Client: How does my starting antibody Fv sit on its target, a PepSY-like domain-containing protein from Muribaculaceae?

Starting design: VH: QVQLVQSGAEVKKPGSSVKVSCKASGGTSSGFTISWVRQAPGQGLEWMGWIMSVYLTSNYAQKFQGRVIITADESSNTAYMELNSLKSEDTAVYYCAKLVPFPPSDPDGSNGFALGIWGQGTMVTVSS VL: DIVLTQTPLSLPVSLGDQASISCRSSQSIYSSYLKNNFHWYLQKPGQSPKLLIYKVSNRASGVPDRFSGSGSGTDFTLKISRVEAEDLGVYFCSQLQPGLRVTFGAGTKLELK

Target: MMTIATTLASVLLSISTLFSFDRERIIEFDQLPQVSQEFIQANFPSHEISYIIEENELTHTTYDVKFTNGDNIEFRGNGEWKEIDCEYNNIPDSAVPSQLLDYVKAKHPKNMIEKLSREYNRYEVELNNGLEIVFNSNFEVLRYDD

In silico complex, binder last:
């Protein structure tokens, strides 16, 4: 099993893409799952995409969308987001499930959501002050981390 | 082929609320984006907002912000539109419509999305 | 937000006439991802709206070739080369905006003289 980092000159990119990235490739926006395209257009319509990497693992596919402002969205093979990471920015409210957003606004009104992930039937919310809140799949708080 | 079937007509008093349902049937269900559009008698079409069932997120037209709540139950493939604090000018036919993608096979090579599938409409009458 | 201005609002015709409907957008919407998401819908009496033309010029399934759309930037046109009775109804232009928000024109009623 091999993981290949992408660092390419234009000529080396062509050659490396043929042999070094058999599990990863750069794709265009229209090659994303349709639900992912809708999500980006609905919630990140003014963001410019720097690149999109499709990664094909033995058991699943993922898509990594990198915006020029440094924000990142990782999608599962079915097109549903797995992780939204807005480094120096906040996640747009329209991108956050309403029950998570309502909780954060009620309990942490001076903070904004910087990162959101969904794994193994739970949600993890990271605020701009570094506080992490873990929710179960029914949007009930399981714990706080810092 | 996907079909949208809406709940039946309703008569409501001013100040009350209405909740209209829109059930999607047929096709492959990996989620849906449903817009709600209303049409007052003899008037044009007015977009109210959308719901993305995959992400449990919604977006509302400014005119309806604070009065409309659009939700979905993905397990039953049903979207809901609730309009609160009803006024006589809210008397209208309320449609749900599904956003449909068009692949980039056209000359400009870009994706398109349009309201390609519409429900039958639900008449809501607000009168004292 | 975008305002779509349709002209005319009423278009009386005889069967077999050519018809032309204009729609002007208050500003140009051009996304590098989603170009020209400008559409036309037809609502026949007593029916739901139906998609007629998508992305400026593409006919939806089952739409006869007497319908054509054109335009760019802020100015769009729908033409019917020979009006038939089944074409009567109200035509709406529509723009899909950033955030998947939707705007409709006021509508043009195509009706017999």
């Amino acid at each position: 099993m091999m993981t290949i980092a992408t660092t390419l000159a234009s000529v080396l990119l062509s050659i490396s893409t043929l042999f070094s990235f058999d599990r990863e490739r750069i794709i265009e926006f229209d090659q994303l799952p349709q639900v992912s395209q809708e999500f980006i257009q609905a919630n990140f319509p003014s963001h410019e995409i720097s690149y999109i990497i499709e990664e094909n693992e033995l058991t699943h596919t993922t898509y990594d969308v990198k915006f020029t402002n440094g924000d990142n969205i990782e999608f599962r093979g079915n097109g549903e987001w797995k992780e939204i990471d807005c480094e120096y920015n906040n996640i747009p409210d329209s991108a956050v499930p309403s029950q998570l957003l309502d909780y954060v606004k009620a309990k942490h009104p001076k903070n904004m959501i910087e990162k959101l992930s969904r794994e193994y039937n739970r949600y993890e919310v990271e605020l701009n002050n570094g506080l992490e809140i873990v929710f179960n799949s029914n949007f009930e708080v399981l714990r706080y981390d810092d | 082929q996907v079909q949208l079937v809406q709940s039946g007509a309703e008569v409501k008093k001013p100040g009350s609320s209405v909740k209209v349902s829109c059930k999607a049937s047929g096709g492959t269900s990996s989620g849906f984006t449903i817009s709600w559009v209303r049409q007052a008698p003899g008037q044009g079409l007015e977009w109210m907002g959308w719901i993305m069932s995959v992400y449990l997120t919604s977006n509302y037209a400014q005119k309806f912000q604070g009065r409309v709540i659009i939700t979905a139950d993905e397990s039953s493939n049903t979207a809901y539109m609730e309009l609160n604090s009803l006024k006589s000018e809210d008397t209208a036919v309320y449609y749900c419509a599904k956003l449909v993608p068009f692949p980039p096979s056209d000359p400009d090579g870009s994706n398109g999305f349009a309201l390609g599938i519409w429900g039958q409409g639900t008449m809501v009458t607000v009168s004292s | 937000d975008i305002v779509l201005t349709q002209t005319p609002l009423s278009l009386p015709v005889s069967l077999g006439d050519q018809a032309s409907i204009s729609c002007r957008s208050s500003q140009s919407i051009y996304s590098s991802y989603l170009k020209n998401n400008f559409h036309w819908y037809l609502q026949k009496p007593g029916q739901s709206p139906k998609l007629l033309i998508y992305k400026v010029s593409n006919r939806a399934s089952g739409v006869p070739d007497r319908f054509s759309g054109s335009g760019s930037g802020t100015d769009f046109t729908l033409k019917i080369s020979r009006v038939e009775a089944e074409d009567l109804g109200v035509y709406f232009c529509s723009q899909l905006q950033p955030g998947l928000r939707v705007t409709f024109g006021a509508g043009t009623k195509l009706e017999l003289k």

Consultant: The structures and binding effects here are model predictions, not experimental findings. Numbering is sequential along each chain; residues labelled heavy or light are the antibody's.

The Fv straddles the target helix carrying Gln34, Glu38, Phe39, Gln41 and Ala42. Heavy CDR2 covers one flank, toward target Trp81, and light CDR1 the other, toward target Phe29. Between them, heavy Thr33 hydrogen-bonds to target Glu38.

Client: Before I order heavy Tyr55→Phe/Phe102→Tyr, does it hurt binding?

Consultant: No, it is predicted to help, and becomes the running best. Heavy Phe55 gives up a hydrogen bond to the target Gly79 backbone but still rests against target Val35, Phe39, Glu80 and Trp81. This largely hydrophobic patch may not need a hydroxyl. Heavy 102 makes no lasting contact either way, though it could contribute indirectly.

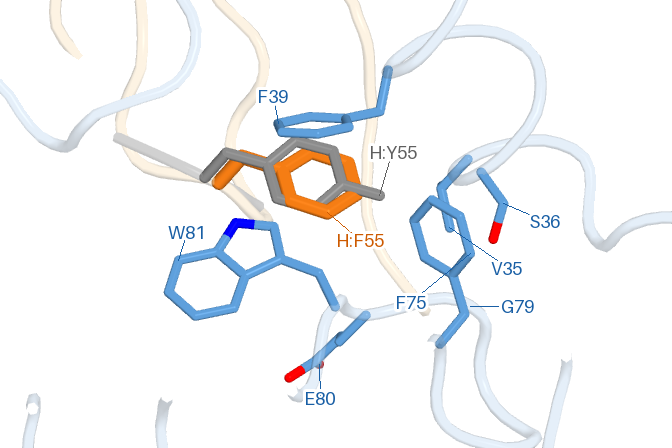
Heavy Tyr55→Phe near target Phe39 and Trp81, with the old side chain gray, the new orange and the target blue. Each close-up shows one of several predicted models, with close polar atoms joined by dashes; some don't hold up in repeat predictions, and the text doesn't count them.

Client: Pick the word for binding with light Leu34→Ile/Gly99→Arg: stronger or weaker?

Consultant: Much weaker, by prediction. Light Leu34 grazes target Gln41, and light Gly99 pairs backbone to backbone with it. The variant has no reliable placement, so crowding by arginine is only a guess.

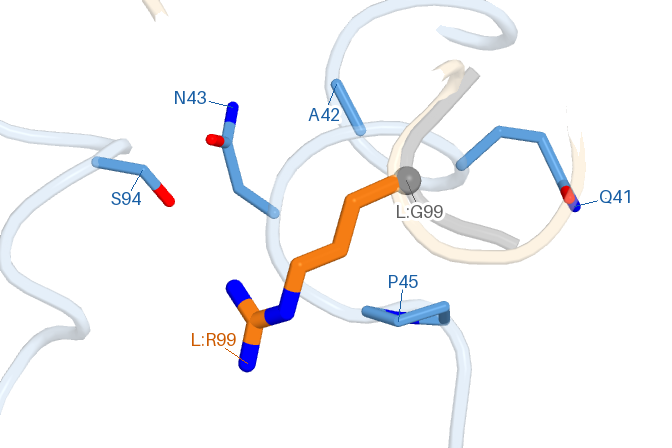
Light Gly99→Arg near target Gln41 and Ala42.

Client: Does heavy Thr57→Arg/Asn111→Tyr bring stronger binding than the running best?

Consultant: No, predicted binding weakens sharply. Beforehand, heavy Thr57 lies against target Val96 and heavy Asn111 brushes target Gln37. The larger replacements may not fit, but their arrangement is too uncertain to tell.

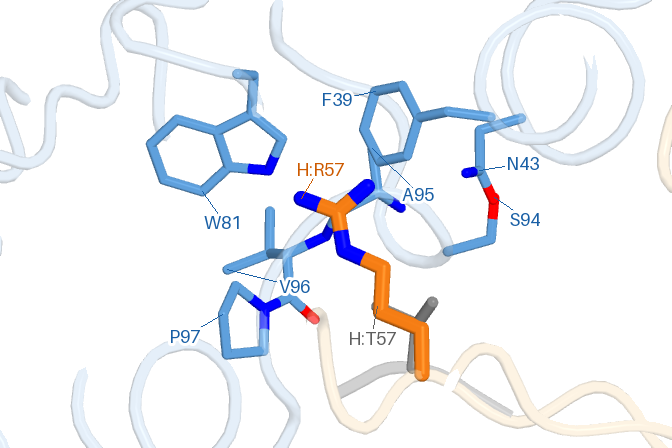
Heavy Thr57→Arg, laid onto the earlier design's pose, near target Asn43 and Val96.

Client: Would ordering heavy Phe55→Tyr/Thr57→Gln/Ser110→Asn cost me binding?

Consultant: No, it is modelled as essentially neutral, so the running best stands. Heavy Tyr55 regains its bond to target Gly79. Heavy Gln57 trades packing against target Val96 for hydrogen bonds to target Asn43 and the Ser94 backbone. Heavy Asn110 skims target Asp30, while heavy Leu56 leaves target Phe139. Gains and losses may cancel.

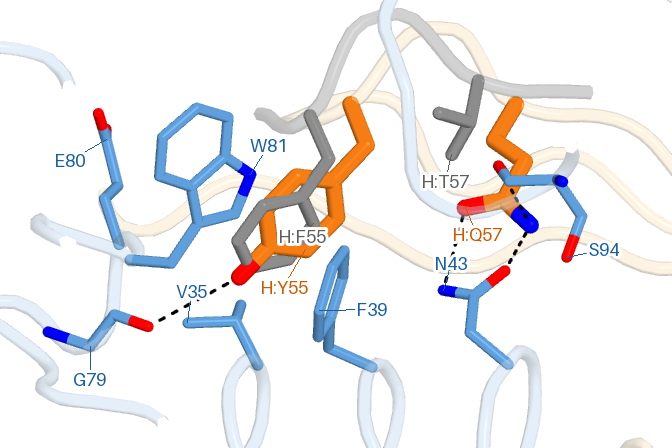
Heavy Phe55→Tyr/Thr57→Gln near target Asn43, Gly79 and Ser94.

Client: Stronger or weaker with light Tyr33→Leu/Leu34→Phe/Asn37→Tyr?

Consultant: Stronger in the model, and all three carry forward. Light Leu33 keeps contact with target Phe29 and Ile49 but loses the bond to the His47 backbone. Light Phe34 now covers target Gln41 and Pro45, and light Tyr37 just reaches that glutamine. Heavy Asn111 also meets target Asp30. An aromatic face against proline is a plausible benefit.

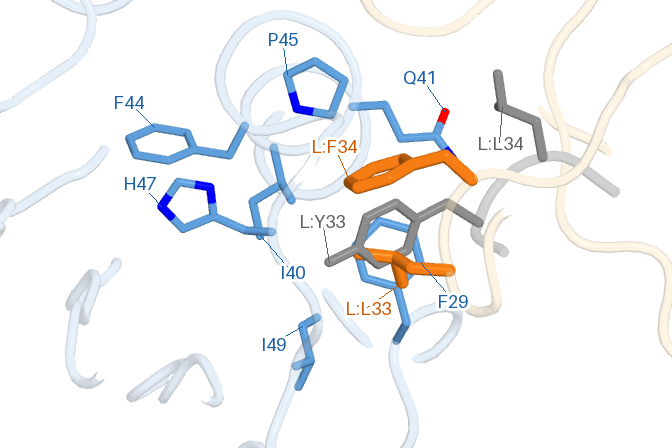
Light Tyr33→Leu/Leu34→Phe near target Phe29, Gln41 and Pro45.

Client: Does heavy Thr33→Lys/light Leu33→Phe improve on the running best?

Consultant: No, computed binding is far weaker. Light Phe33 adds contact with target Ile40 and Gln41, but heavy Lys33 loses threonine's hydrogen bond to target Glu38 and finds no stable partner. Opposite charge apparently cannot substitute for a short, well-placed hydroxyl, though either replacement could be responsible.

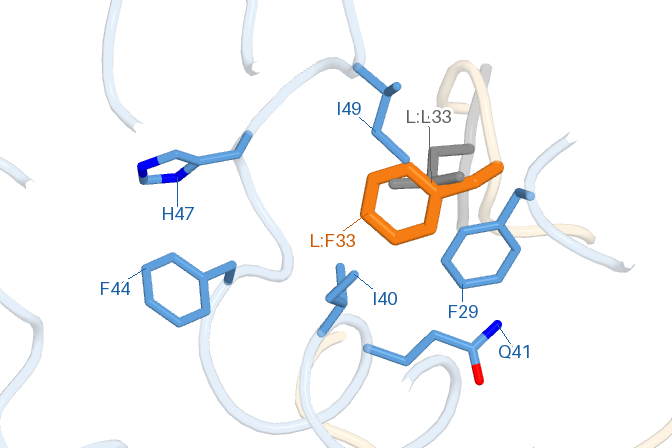
Light Leu33→Phe near target Phe29, Ile40 and Ile49.

Client: Before heavy Phe55→Tyr/heavy Thr57→Leu/light Phe34→Tyr goes on the order sheet, does it hurt?

Consultant: Yes, predicted binding suffers. Heavy Tyr55 bonds to target Gly79 but leaves Val35. Heavy Leu57 exchanges glancing contacts for packing against target Phe39 and Ala95, and heavy Leu56 loses target Phe139. Light Tyr34 keeps the same partners. The added hydroxyls may not repay the cost of shedding water.

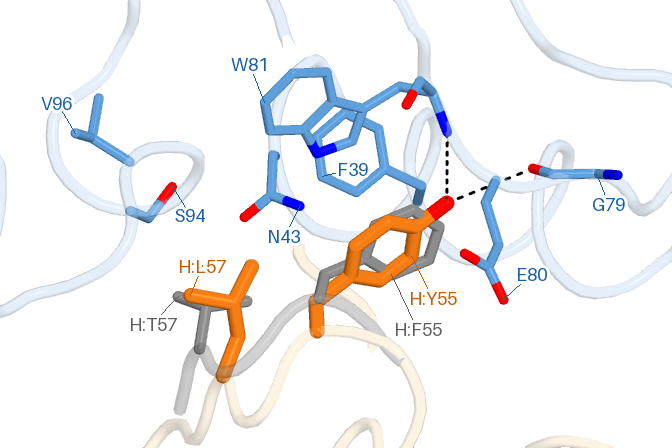
Heavy Phe55→Tyr/Thr57→Leu near target Phe39, Gly79 and Trp81.

Client: Which word fits heavy Leu99→Tyr/light Gly99→His: stronger or weaker?

Consultant: Weaker, as modelled. Heavy 99 swaps packing against target Glu38 for a bond from its own backbone to target Gln34. Light His99 bonds to the target Ala42 backbone and touches Pro45, but loses the backbone pairing with target Gln41. The original contacts may seat the helix better.

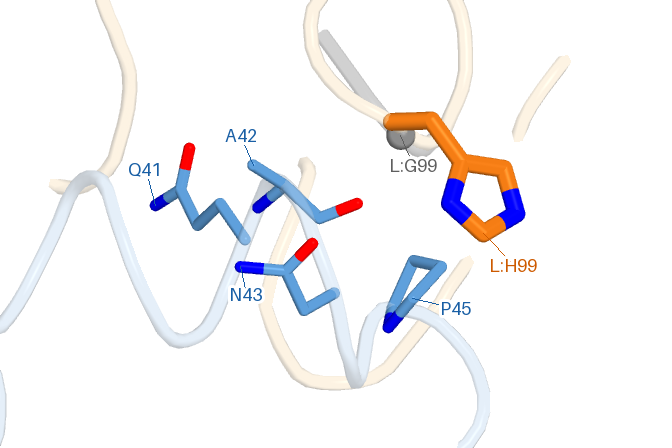
Light Gly99→His near target Gln41, Ala42 and Pro45.

Client: Does heavy Ser30→Arg/Thr57→Gln strengthen binding?

Consultant: Yes, stronger binding is predicted, making this the running best. Where serine only grazes target Val35, heavy Arg30 forms a salt bridge with target Glu80 and bonds to the Asn78 backbone. Heavy Gln57 again bonds to target Asn43 and Ser94. Glutamine also appears in the earlier neutral design, which suggests arginine matters without isolating it.

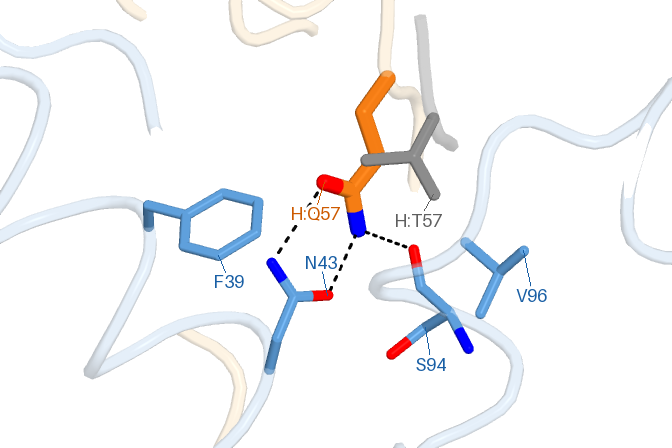
Heavy Thr57→Gln near target Asn43 and Ser94.

Client: If I order heavy Pro101→Tyr/light Pro98→Trp, does binding suffer?

Consultant: Yes, badly, in the prediction. Heavy 101 still meets target Gln34 and light 98 still meets target Pro45, but heavy Met52, Val54 and Asn111 lose contact with target Ala42, Val35 and Asp30, respectively. The rigid prolines may hold loop shapes that bulky aromatics disturb.

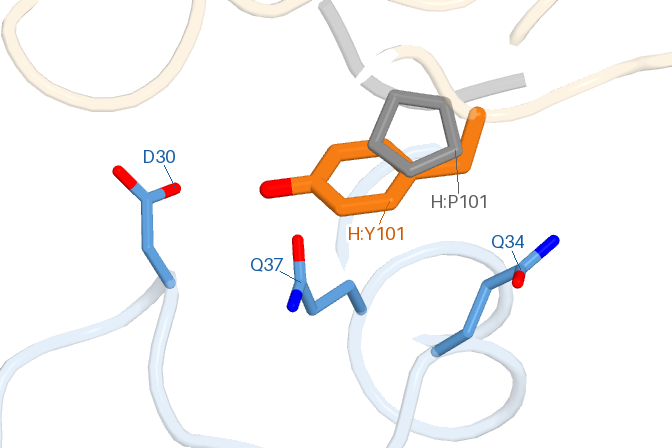
Heavy Pro101→Tyr near target Asp30, Gln34 and Gln37.

Client: And heavy Phe113→Asn/light Ser31→Thr: stronger or weaker?

Consultant: Stronger, by prediction, and both are kept. Heavy Phe113 lies across target Gln34, Gln37, Glu38 and Gln41; asparagine instead hydrogen-bonds to target Gln34 and Gln41. An amide probably suits this polar face better. Light Thr31 loses serine's bond to the target Pro45 backbone, while light Leu33 gains contact with target Ile40 and Pro45.

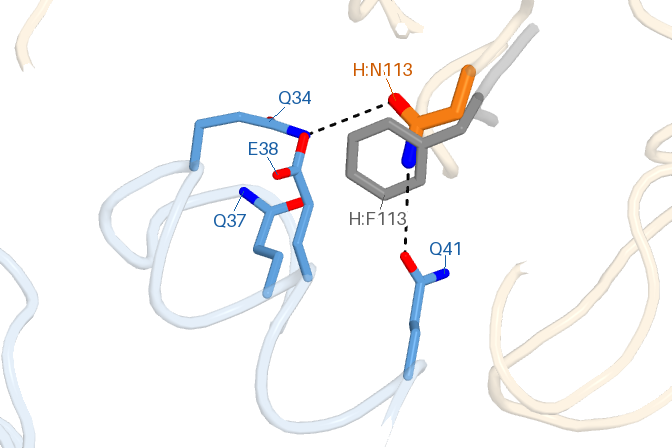
Heavy Phe113→Asn near target Gln34 and Gln41.

Client: Does heavy Leu99→Gly/heavy Pro101→Ser/light Phe34→Tyr bind more strongly than the running best?

Consultant: No, modelled binding weakens. Heavy 99 and 101 let go of target Glu38 and Gln34, and heavy Arg30 loses its salt bridge. Light Tyr34 adds a bond to the target Gln41 backbone, apparently too little to offset those losses.

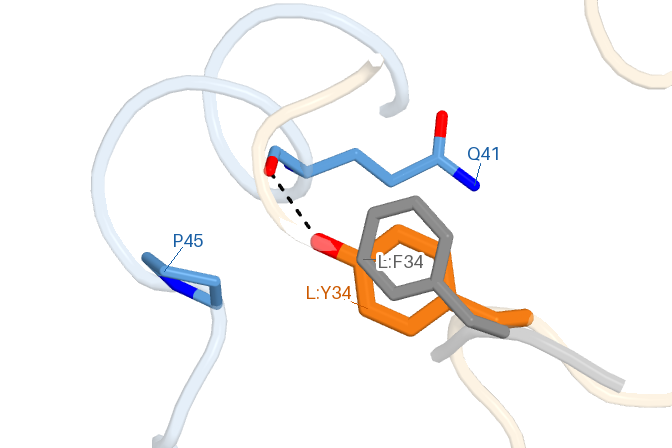
Light Phe34→Tyr near target Gln41 and Pro45.

Client: Before I order heavy Val54→Pro/Ser110→Arg, is it harmful?

Consultant: Yes, binding is expected to suffer. Heavy Pro54 keeps target Glu80 but loses Val35, and heavy Met52 leaves target Ala42, so proline may distort this loop. Heavy Arg110, like serine, only brushes target Asp30, forming no salt bridge.

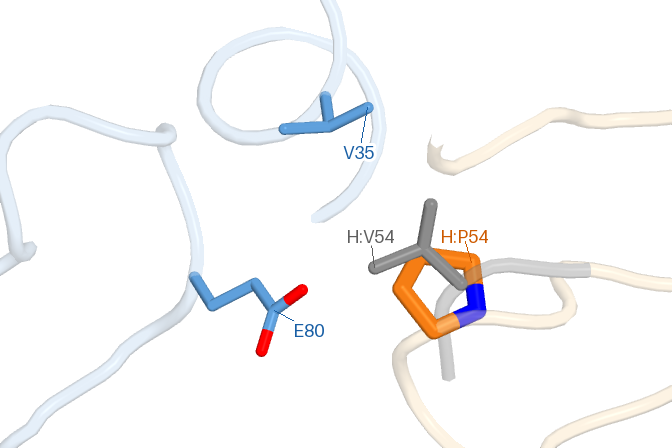
Heavy Val54→Pro near target Val35 and Glu80.

Client: Pick one for heavy Arg30→Ser/light Leu33→Tyr: stronger or weaker?

Consultant: Weaker, the model says. Heavy Ser30 loses the salt bridge to target Glu80. Light Tyr33 adds packing and bonds to the target Phe44 and His47 backbones, but these seemingly cannot compensate, or the larger ring carries its own cost.

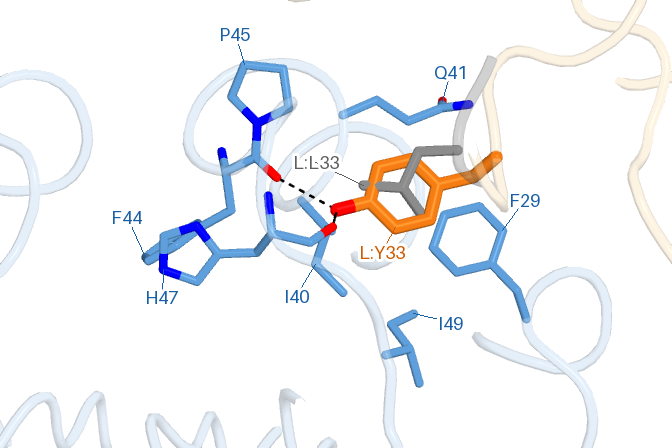
Light Leu33→Tyr near target Phe29, Phe44 and His47.

Client: Does heavy Thr33→Arg/light Gly99→Ile bring stronger binding?

Consultant: No, predicted binding falls steeply. Heavy Arg33 replaces the hydrogen bond to target Glu38 with a salt bridge, and light Ile99 keeps its backbone bond while adding target Ala42 and Pro45. However, the antibody shifts: heavy Met52 and Val54 lose some packing, and light Tyr37 loses a hydrogen bond to target Gln41. Extra bulk at these central positions probably displaces the neighbors.

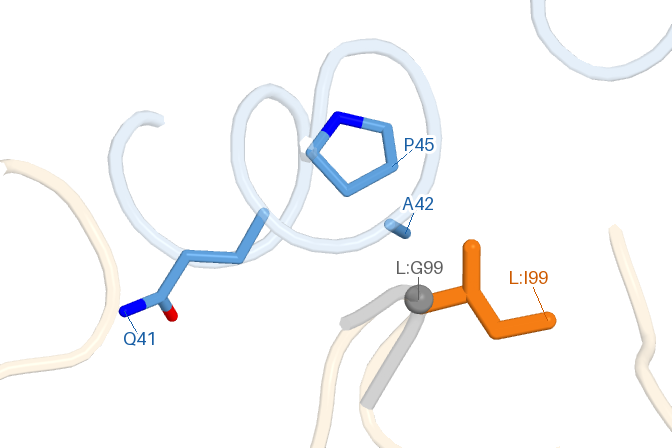
Light Gly99→Ile near target Gln41, Ala42 and Pro45.

Client: Which design comes out best overall?

Consultant: The one carrying heavy Ser30→Arg/Tyr55→Phe/Thr57→Gln/Phe102→Tyr/Phe113→Asn and light Ser31→Thr/Tyr33→Leu/Leu34→Phe/Asn37→Tyr. It is predicted to bind far better than the start, with a confidently modelled interface.

Final design: VH: QVQLVQSGAEVKKPGSSVKVSCKASGGTSRGFTISWVRQAPGQGLEWMGWIMSVFLQSNYAQKFQGRVIITADESSNTAYMELNSLKSEDTAVYYCAKLVPYPPSDPDGSNGNALGIWGQGTMVTVSS VL: DIVLTQTPLSLPVSLGDQASISCRSSQSIYTSLFKNYFHWYLQKPGQSPKLLIYKVSNRASGVPDRFSGSGSGTDFTLKISRVEAEDLGVYFCSQLQPGLRVTFGAGTKLELK

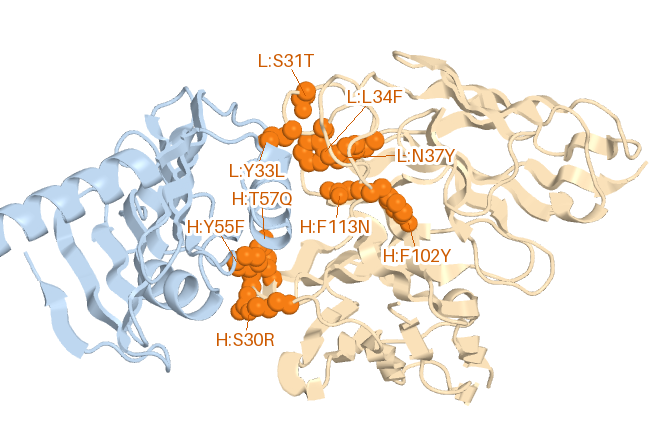
The final complex, with the target pale blue, the binder pale orange and side chains that differ from the start as orange spheres.

Client: What does this target want from a binder?

Consultant: The replacements come in groups, so individual preferences are inferences. Along the helix's polar face, the predictions favor well-placed hydrogen bonds: heavy Thr33 to target Glu38, heavy Asn113 to target Gln34 and Gln41, and light Tyr37 and the light Gly99 backbone to target Gln41.

On the flanks they favor hydrophobic side chains: heavy Met52, Val54 and Phe55 around target Val35, Phe39 and Trp81, and light Leu33 and Phe34 around target Phe29 and Pro45. At the edges, they favor heavy Arg30's positive charge beside target Glu80 and heavy Gln57's amide beside target Asn43.

They argue against enlarging heavy Thr33 or light Gly99, putting proline at heavy 54, and replacing heavy Leu99, heavy Pro101 or light Pro98. Extra contacts seem worth little when they unsettle the surrounding fit.